The target is nucleoside 2-deoxyribosyltransferase from Pseudomonadota.

Target sequence: MRRIYLAGPMTGLPQLNFPAFHAEAARLRALGYDVVNPAELNPNPNTSWQTCMRVDIRELVTCDAVAMLPGWTSSHGATLEHACAVQCGMEVVLASNILSPRQELGAERAEVCHA

Starting minibinder sequence: PPSLLERLIALLQDPDSDDEEIDRLLRRLYRRMLRIYRLIRRESEEIIEDSDYSEEEQEEIFMSIAQRRFGRFDFYDDDDDDDDDDDDFYYFYR

Predicted starting complex, target first:
């Protein structure tokens, strides 16, 4: 996985749970992942649900994986994103299980020039 | 025929698409998702009922049940057709 979409509860939590999204995005970025954070995509709390979901789903389908924040099972938005990820064949994991740095594949440096 | 999700993704990728049509598919997908996840939640709660699972373990159980059910679930059809009926009383939450 290289590009991760964050999914988790927002509605009904203090500050729409944005601090948790920002903290997790920062943690995963420090591990080398490319993170799509919906709190950064739609920072205005007054943006309509439809507008937020259009933006969010557009970005979600470009990702390799979806990482689920704690409490996602009780969030309608997060469970919709989970359903989309599963139907698209994306990797779905709990965010807390992502502990290792992003691996760089095929990074052997060969001094071979090929034409 | 393409599923609701495949239709939604195609419209989201088309720069000429109509936002109202996208929003209609979003609402239909959301309503179907709520129905499915209610069943998943009920099954998850039955498994967890008498156990000392941590919250993380409970969410892993939920995820496992959801992945199994979505392997059999079908967002394809419009046959049931509750499409774009604005007198739905569900609230939409992020």
């Amino acid at each position: 996985m290289r590009r991760i979409y964050l999914a988790g509860p927002m509605t009904g939590l203090p500050q729409l749970n944005f601090p948790a999204f920002h903290a997790e995005a920062a943690r995963l970025r420090a591990l080398g992942y490319d993170v799509v954070n919906p709190a950064e995509l739609n920072p205005n709390p007054n943006t309509s649900w439809q507008t937020c979901m259009r933006v969010d789903i557009r970005e979600l389908v470009t990702c390799d994986a979806v990482a689920m924040l704690p409490g996602w099972t009780s969030s309608h938005g997060a469970t919709l994103e989970h359903a989309c990820a599963v139907q698209c064949g994306m990797e779905v994991v709990l965010a807390s299980n992502i502990l290792s740095p992003r691996q760089e594949l095929g990074a052997e440096r060969a001094e071979v020039c090929h034409a | 025929p393409p599923s609701l999700l495949e239709r939604l993704i195609a419209l989201l990728q088309d720069p000429d698409s109509d936002d109202e049509e996208i929003d209609r598919l979003l609402r239909r997908l959301y309503r179907r998702m709520l129905r499915i996840y209610r069943l998943i939640r009920r099954e998850s709660e039955e498994i967890i009922e008498d156990s000392d699972y941590s919250e993380e373990e409970q969410e892993e159980i939920f995820m496992s049940i959801a992945q199994r059910r979505f392997g059999r679930f079908d967002f394809y059809d419009d046959d049931d057709d509750d499409d774009d009926d604005d007198d739905d009383f569900y609230y939409f939450y992020r």

All structures and binding outcomes described here are computational predictions, and none comes from an experiment.

## Variant 1: E56Q

Binder Glu56, in helix 3, rests against target Leu94 and hydrogen-bonds to target Ser96. Here E56Q keeps predicted binding steady, and the starting design remains the current lead. The glutamine bonds to target Asn97 instead, suggesting that a neutral polar group serves as well as an acid.

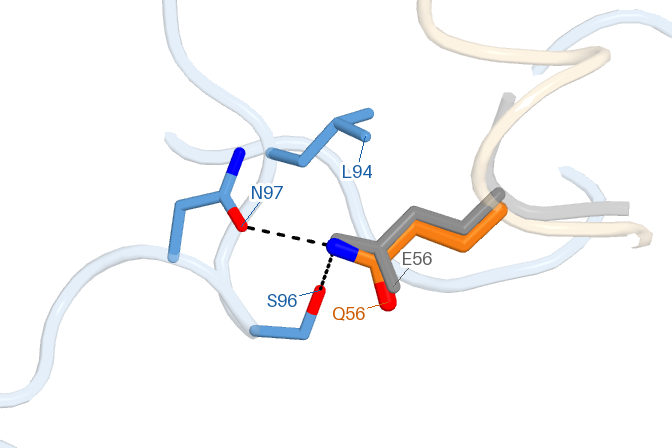
E56Q beside target Leu94, Ser96 and Asn97, with the old side chain gray, the new one orange and target residues blue. Each close-up shows one of several predicted models, with close polar atoms joined by dashes; some don't hold up in repeat predictions, and the text doesn't count them.

## Variant 2: Q67N

Binder Gln67, also in helix 3, only grazes target Val86 and Val92. Q67N gives a better predicted binder and becomes the current lead. The shorter side chain hydrogen-bonds to target His82, which probably outweighs binder Tyr37 losing some contacts with the same helix.

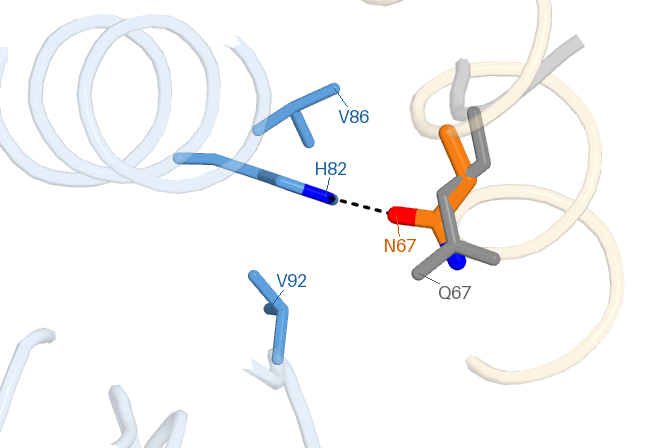
Q67N with target His82, Val86 and Val92.

## Variant 3: D23T/L34S/E59W/G71I

Binder Asp23 forms a salt bridge with target Arg54, and binder Leu34 lies against target His76. Binder Glu59 bonds to the target's Gly71 backbone, while the binder's own Gly71 hardly reaches the target. The predicted consequence is greatly weakened binding. Ser34 bonds to target His76 and Trp59 finds a hydrophobic patch around target Trp72, but Thr23 and Ile71 make no stable contact. The pose shifts, possibly to accommodate the tryptophan.

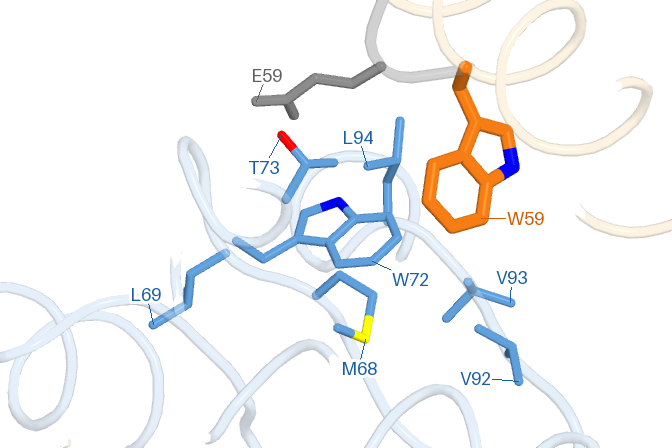
E59W with target Met68, Trp72, Thr73, Val92 and Leu94.

## Variant 4: F92N

Binder Phe92, in the C-terminal loop, packs against target Trp49. With F92N, predicted binding weakens sharply. Asparagine scarcely touches the indole, and binder Tyr93 loses its backbone bond to target Gly77. In this lead, the ring appears to hold the loop in place.

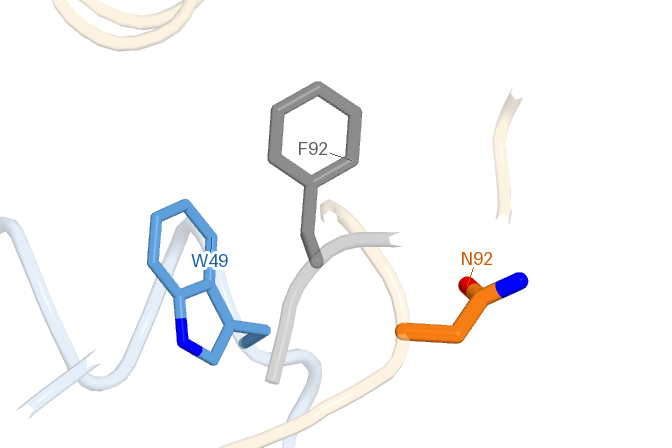
F92N with target Trp49.

## Variant 5: G71D

Binder Gly71, in helix 3, brushes target Val86 and Gln87. For G71D, the predicted call is no difference, and the lead stands. Aspartate likewise only skims target Val86, so its charge probably has little to act on.

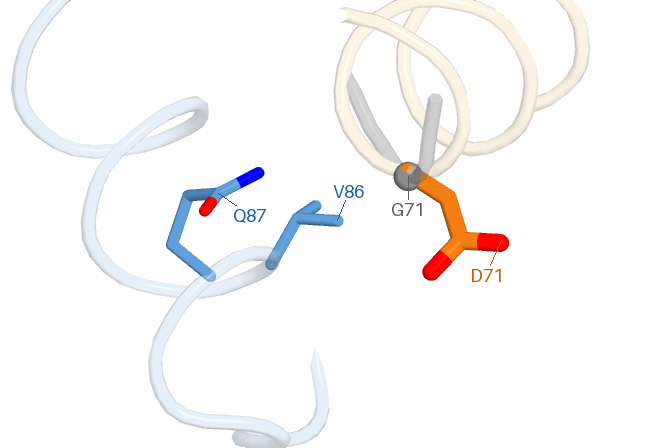
G71D with target Val86 and Gln87.

## Variant 6: D19W/F62S/F70I/F92V

Binder Asp19 pairs with target Arg54. The binder's Phe62, Phe70 and Phe92 cover target Trp72, the helix around target Ala83, and target Trp49, respectively. The main finding is a much weaker predicted interaction. Trp19 and Ile70 still pack, but Ser62 disengages, Val92 makes only glancing contact, and both salt bridges to target Arg54 disappear. Lost aromatic surface and lost charge pairing may each contribute.

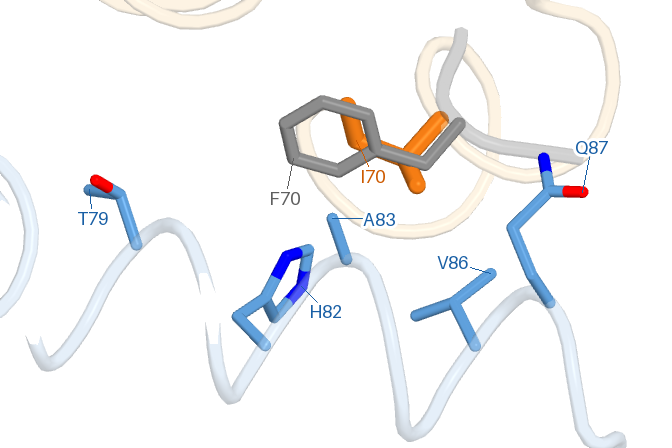
F70I with target Thr79, His82, Ala83, Val86 and Gln87.

## Variant 7: D23N/E55H/M63W/F75K

Binder Asp23 pairs with target Arg54, and binder Glu55 has no regular partner. Binder Met63 nestles among target Met68, Trp72, Val92, Val93 and Leu94, while binder Phe75 meets target Ala83 and Gln87. Here the mutations lower predicted binding severely. Asn23 still hydrogen-bonds to target Arg54, but His55 and Lys75 hold nothing, and Trp63 packs only on target His82. A rigid indole may not fit where flexible methionine does, although this variant cannot isolate that effect.

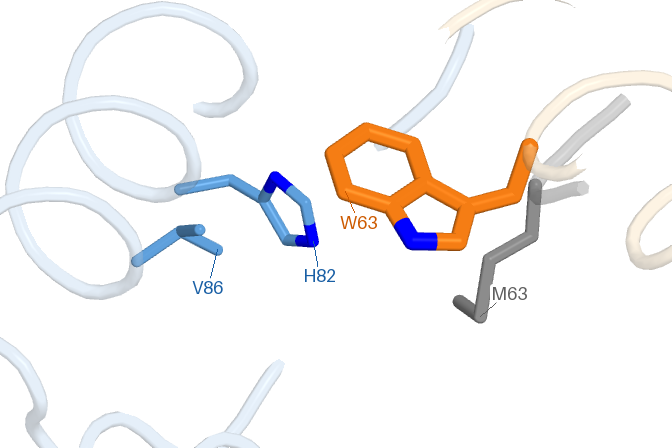
M63W with target His82 and Val86, the old binder superposed on the new pose.

## Variant 8: R24S

Binder Arg24, in helix 2, has no lasting contact with the target. R24S brings no change in predicted binding and is not retained. Serine makes no contact either, as expected outside the interface.

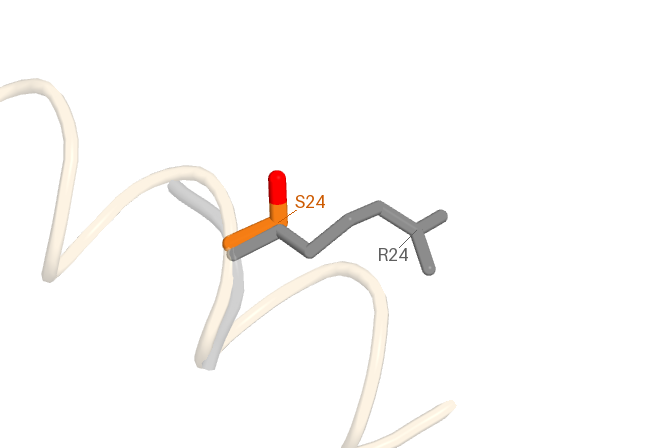
R24S, with no target residue near enough to draw.

## Variant 9: D23A/F70D/F75M/Y93I

Binder Asp23 pairs with target Arg54, and binder Phe70 and Phe75 flank target Ala83. Binder Tyr93 touches target Thr11 and bonds through its backbone to target Trp49 and Gly77. The predicted consequence is weakened binding. Ile93 keeps only the packing on target Thr11, and the other three positions largely let go. An acid at position 70 is probably a poor match for so nonpolar a surface.

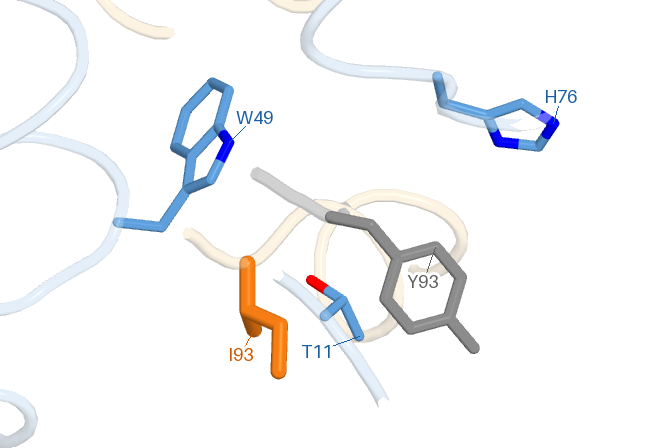
Y93I with target Thr11, Trp49 and His76.

## Variant 10: Q13Y/Y37K/F92N/Y93E

Binder Gln13 has no stable partner, while binder Tyr37 bonds to the target's Thr73 backbone and lies on its His76 and Thr79. Binder Phe92 and Tyr93 engage target Trp49, Thr11 and Gly77. With these mutations, predicted binding improves, and all four enter the current lead.

Tyr13 packs on target Arg58 and Val61 and bonds to the Arg58 backbone. Lys37 preserves the earlier contacts and adds hydrogen bonds to target His76 and Thr79. Asn92 bonds through its backbone to target Thr11, Glu93 rests on target His76, and binder Tyr91 now covers target Trp49. That replacement ring may explain why F92N, so costly alone, is tolerated here. No single mutation can be credited with the gain.

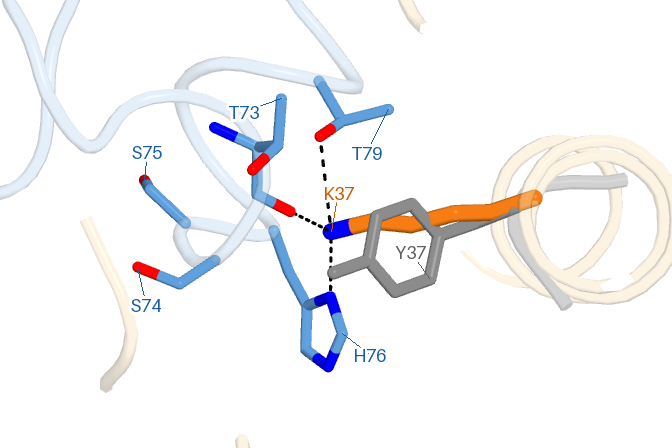
Y37K with target Thr73, His76 and Thr79.

## Variant 11: E6D/A10Y/L29I/R94I

Binder Glu6 and Ala10 skim the target's C-terminus, and binder Leu29 packs on target Leu80. Binder Arg94 contacts target Met10, Thr11 and Ser75 and forms a salt bridge with target Asp56. The predicted call is no difference, so the lead is unchanged. Ile29 barely reaches target Leu80, and the other three make no steady contact. The contacts do not explain why losing the arginine's network costs so little.

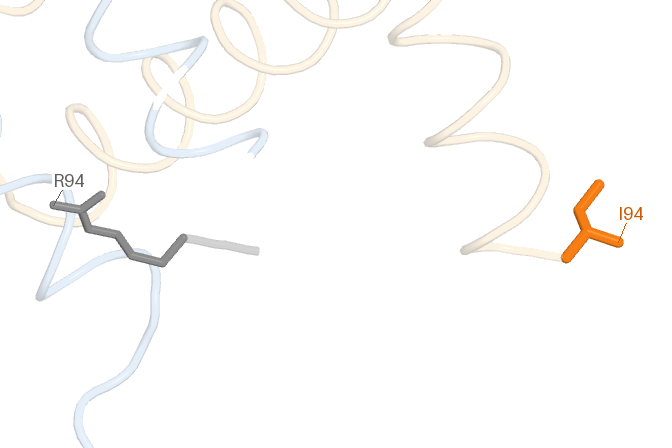
R94I, with the old binder superposed on the new pose and no target residue near enough to draw.

## Variant 12: E6F/Y30T/E56I/F70I

Binder Glu6 grazes the target's C-terminus, and binder Tyr30 spans target Trp49, His76 and Leu80. Binder Glu56 bonds to target Ser96, while binder Phe70 covers target Thr79, His82, Ala83 and Val86. The key result is a weaker predicted interaction. Phe6 reaches target Gln87, but Thr30 and Ile56 hardly touch the target, and Ile70 gives up target Thr79 and His82. The smaller, branched side chains probably cannot cover what the rings do.

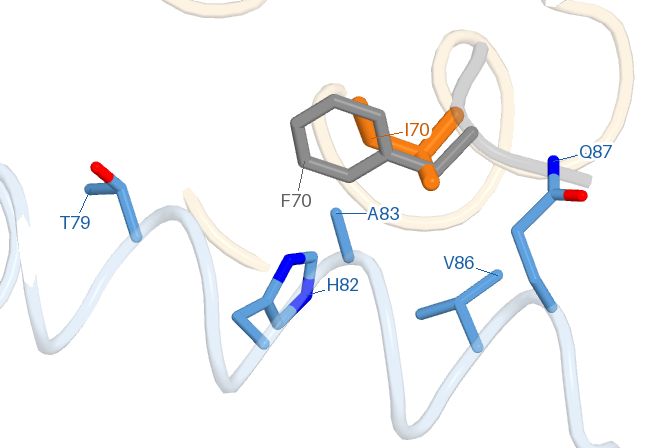
F70I with target Thr79, His82, Ala83, Val86 and Gln87.

## Variant 13: I9V/D23E/M33N/E59L

Binder Ile9 touches target Val61, Cys113 and Ala115, and binder Met33 lies across target His76, Thr79 and Leu80. Binder Asp23 and Glu59 bond to target Arg54 and the target's Gly71 backbone, respectively. Here predicted binding drops steeply. Val9 retains only target Val61 and Asn33 only target Leu80. Glu23 forms no salt bridge, Leu59 moves to target Leu94, and binder Lys37 loses its bonds to target Thr73 and His76. The damage is plausibly cumulative.

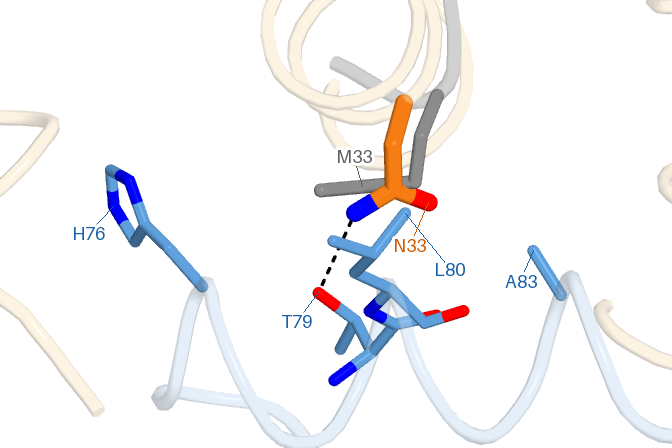
M33N with target His76, Thr79, Leu80 and Ala83.

## Variant 14: E6H/L34H/E59L/F70Y

Binder Glu6 is peripheral, binder Leu34 rests on target His76, binder Glu59 bonds to the target's Gly71 backbone, and binder Phe70 packs around target Ala83. These mutations give a far worse predicted binder. Tyr70 preserves the ring's contacts and His6 meets target Gln87, but His34 and Leu59 scarcely engage. Binder Met33 and Lys37 also lose contacts with target His76. Loosening around that histidine and the missing Glu59 bond are likely causes.

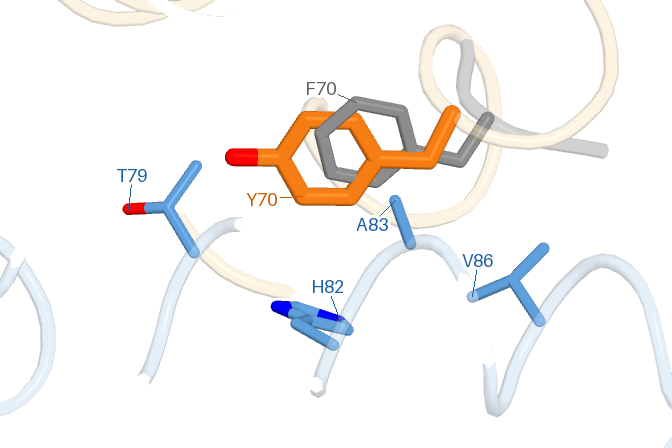
F70Y with target Thr79, His82, Ala83 and Val86.

## Variant 15: Y91F

Binder Tyr91 packs against target Trp49. The predicted consequence of Y91F is preserved binding, and the lead stays. Phenylalanine leaves the tryptophan and merely brushes target His76, which argues against this ring contact being essential for tolerating F92N.

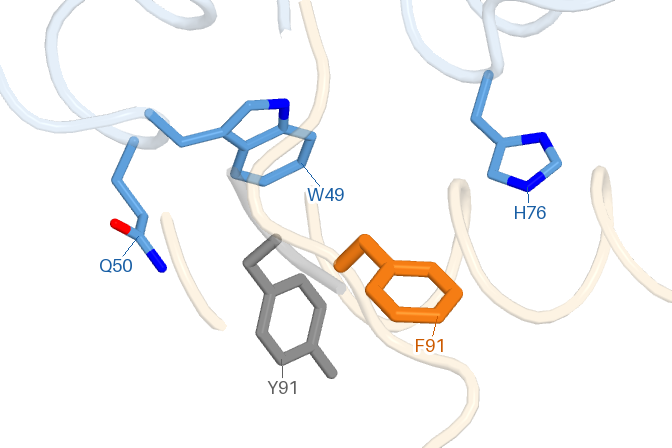
Y91F with target Trp49, Gln50 and His76.

## Variant 16: E56Q

In the current lead, binder Glu56 still meets target Leu94 and Ser96. With E56Q, predicted binding holds steady, and the mutation is not kept. Glutamine retains the packing and again bonds to target Asn97, apparently an even exchange.

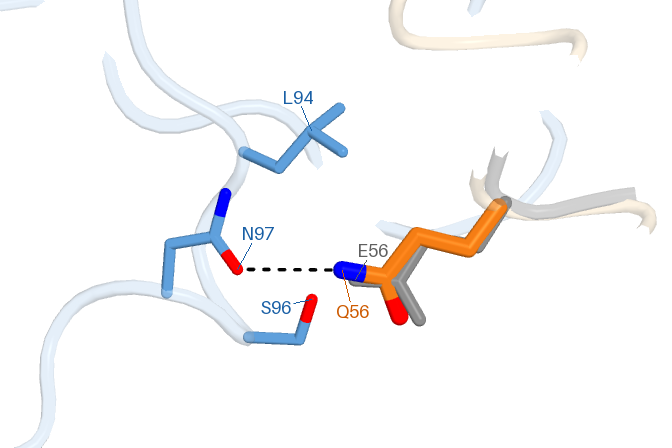
E56Q with target Leu94, Ser96 and Asn97.

## Variant 17: D23N

Binder Asp23 touches target Gln50 and forms a salt bridge with target Arg54. For D23N, the predicted call is no difference, leaving the lead in place. Asparagine keeps the packing and hydrogen-bonds to the arginine. The charge therefore seems dispensable, and the loss in variant 7 more likely stems from the accompanying mutations.

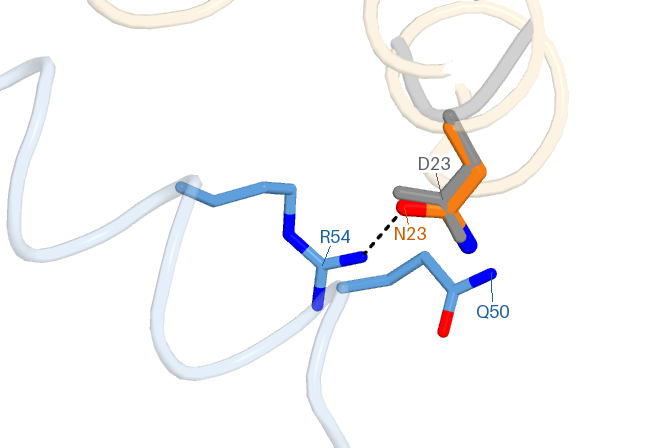
D23N with target Gln50 and Arg54.

## The final design and the target's preferences

The best design is variant 10, which carries Q13Y/Y37K/Q67N/F92N/Y93E. It has a confidently modelled interface and is predicted to bind better than the starting design.

Final sequence: PPSLLERLIALLYDPDSDDEEIDRLLRRLYRRMLRIKRLIRRESEEIIEDSDYSEEEQEEIFMSIANRRFGRFDFYDDDDDDDDDDDDFYYNER

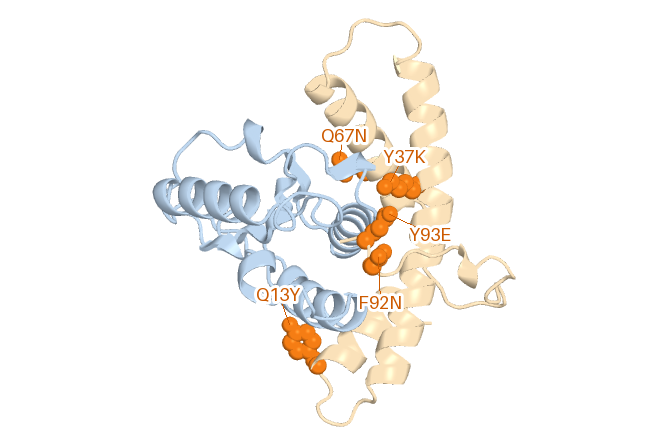
The final complex, with the target pale blue, the binder pale orange and side chains that differ from the start as orange spheres.

The predictions favor nonpolar coverage of the target helix from His76 to Gln87, provided by binder Tyr30, Met33, Leu34 and Phe70, with binder Phe62 and a flexible Met63 against target Trp72. Around this packing they favor well-placed hydrogen bonds. The clearest case is a short amide at binder position 67 for target His82. Binder Lys37 near target His76 and Thr79, and binder Tyr13 near target Arg58, are supported only as part of a group. Target Arg54 is suited by binder Asp19 together with aspartate or asparagine at position 23, and binder position 56 accepts either acid or amide.

The predictions disfavor shrinking the nonpolar side chains, crowding position 63, or replacing binder Glu59 with a hydrophobic residue, although all this evidence comes from combined mutations. They also warn against exchanging binder Phe92 for asparagine on its own, a change tolerated only alongside the other mutations of variant 10.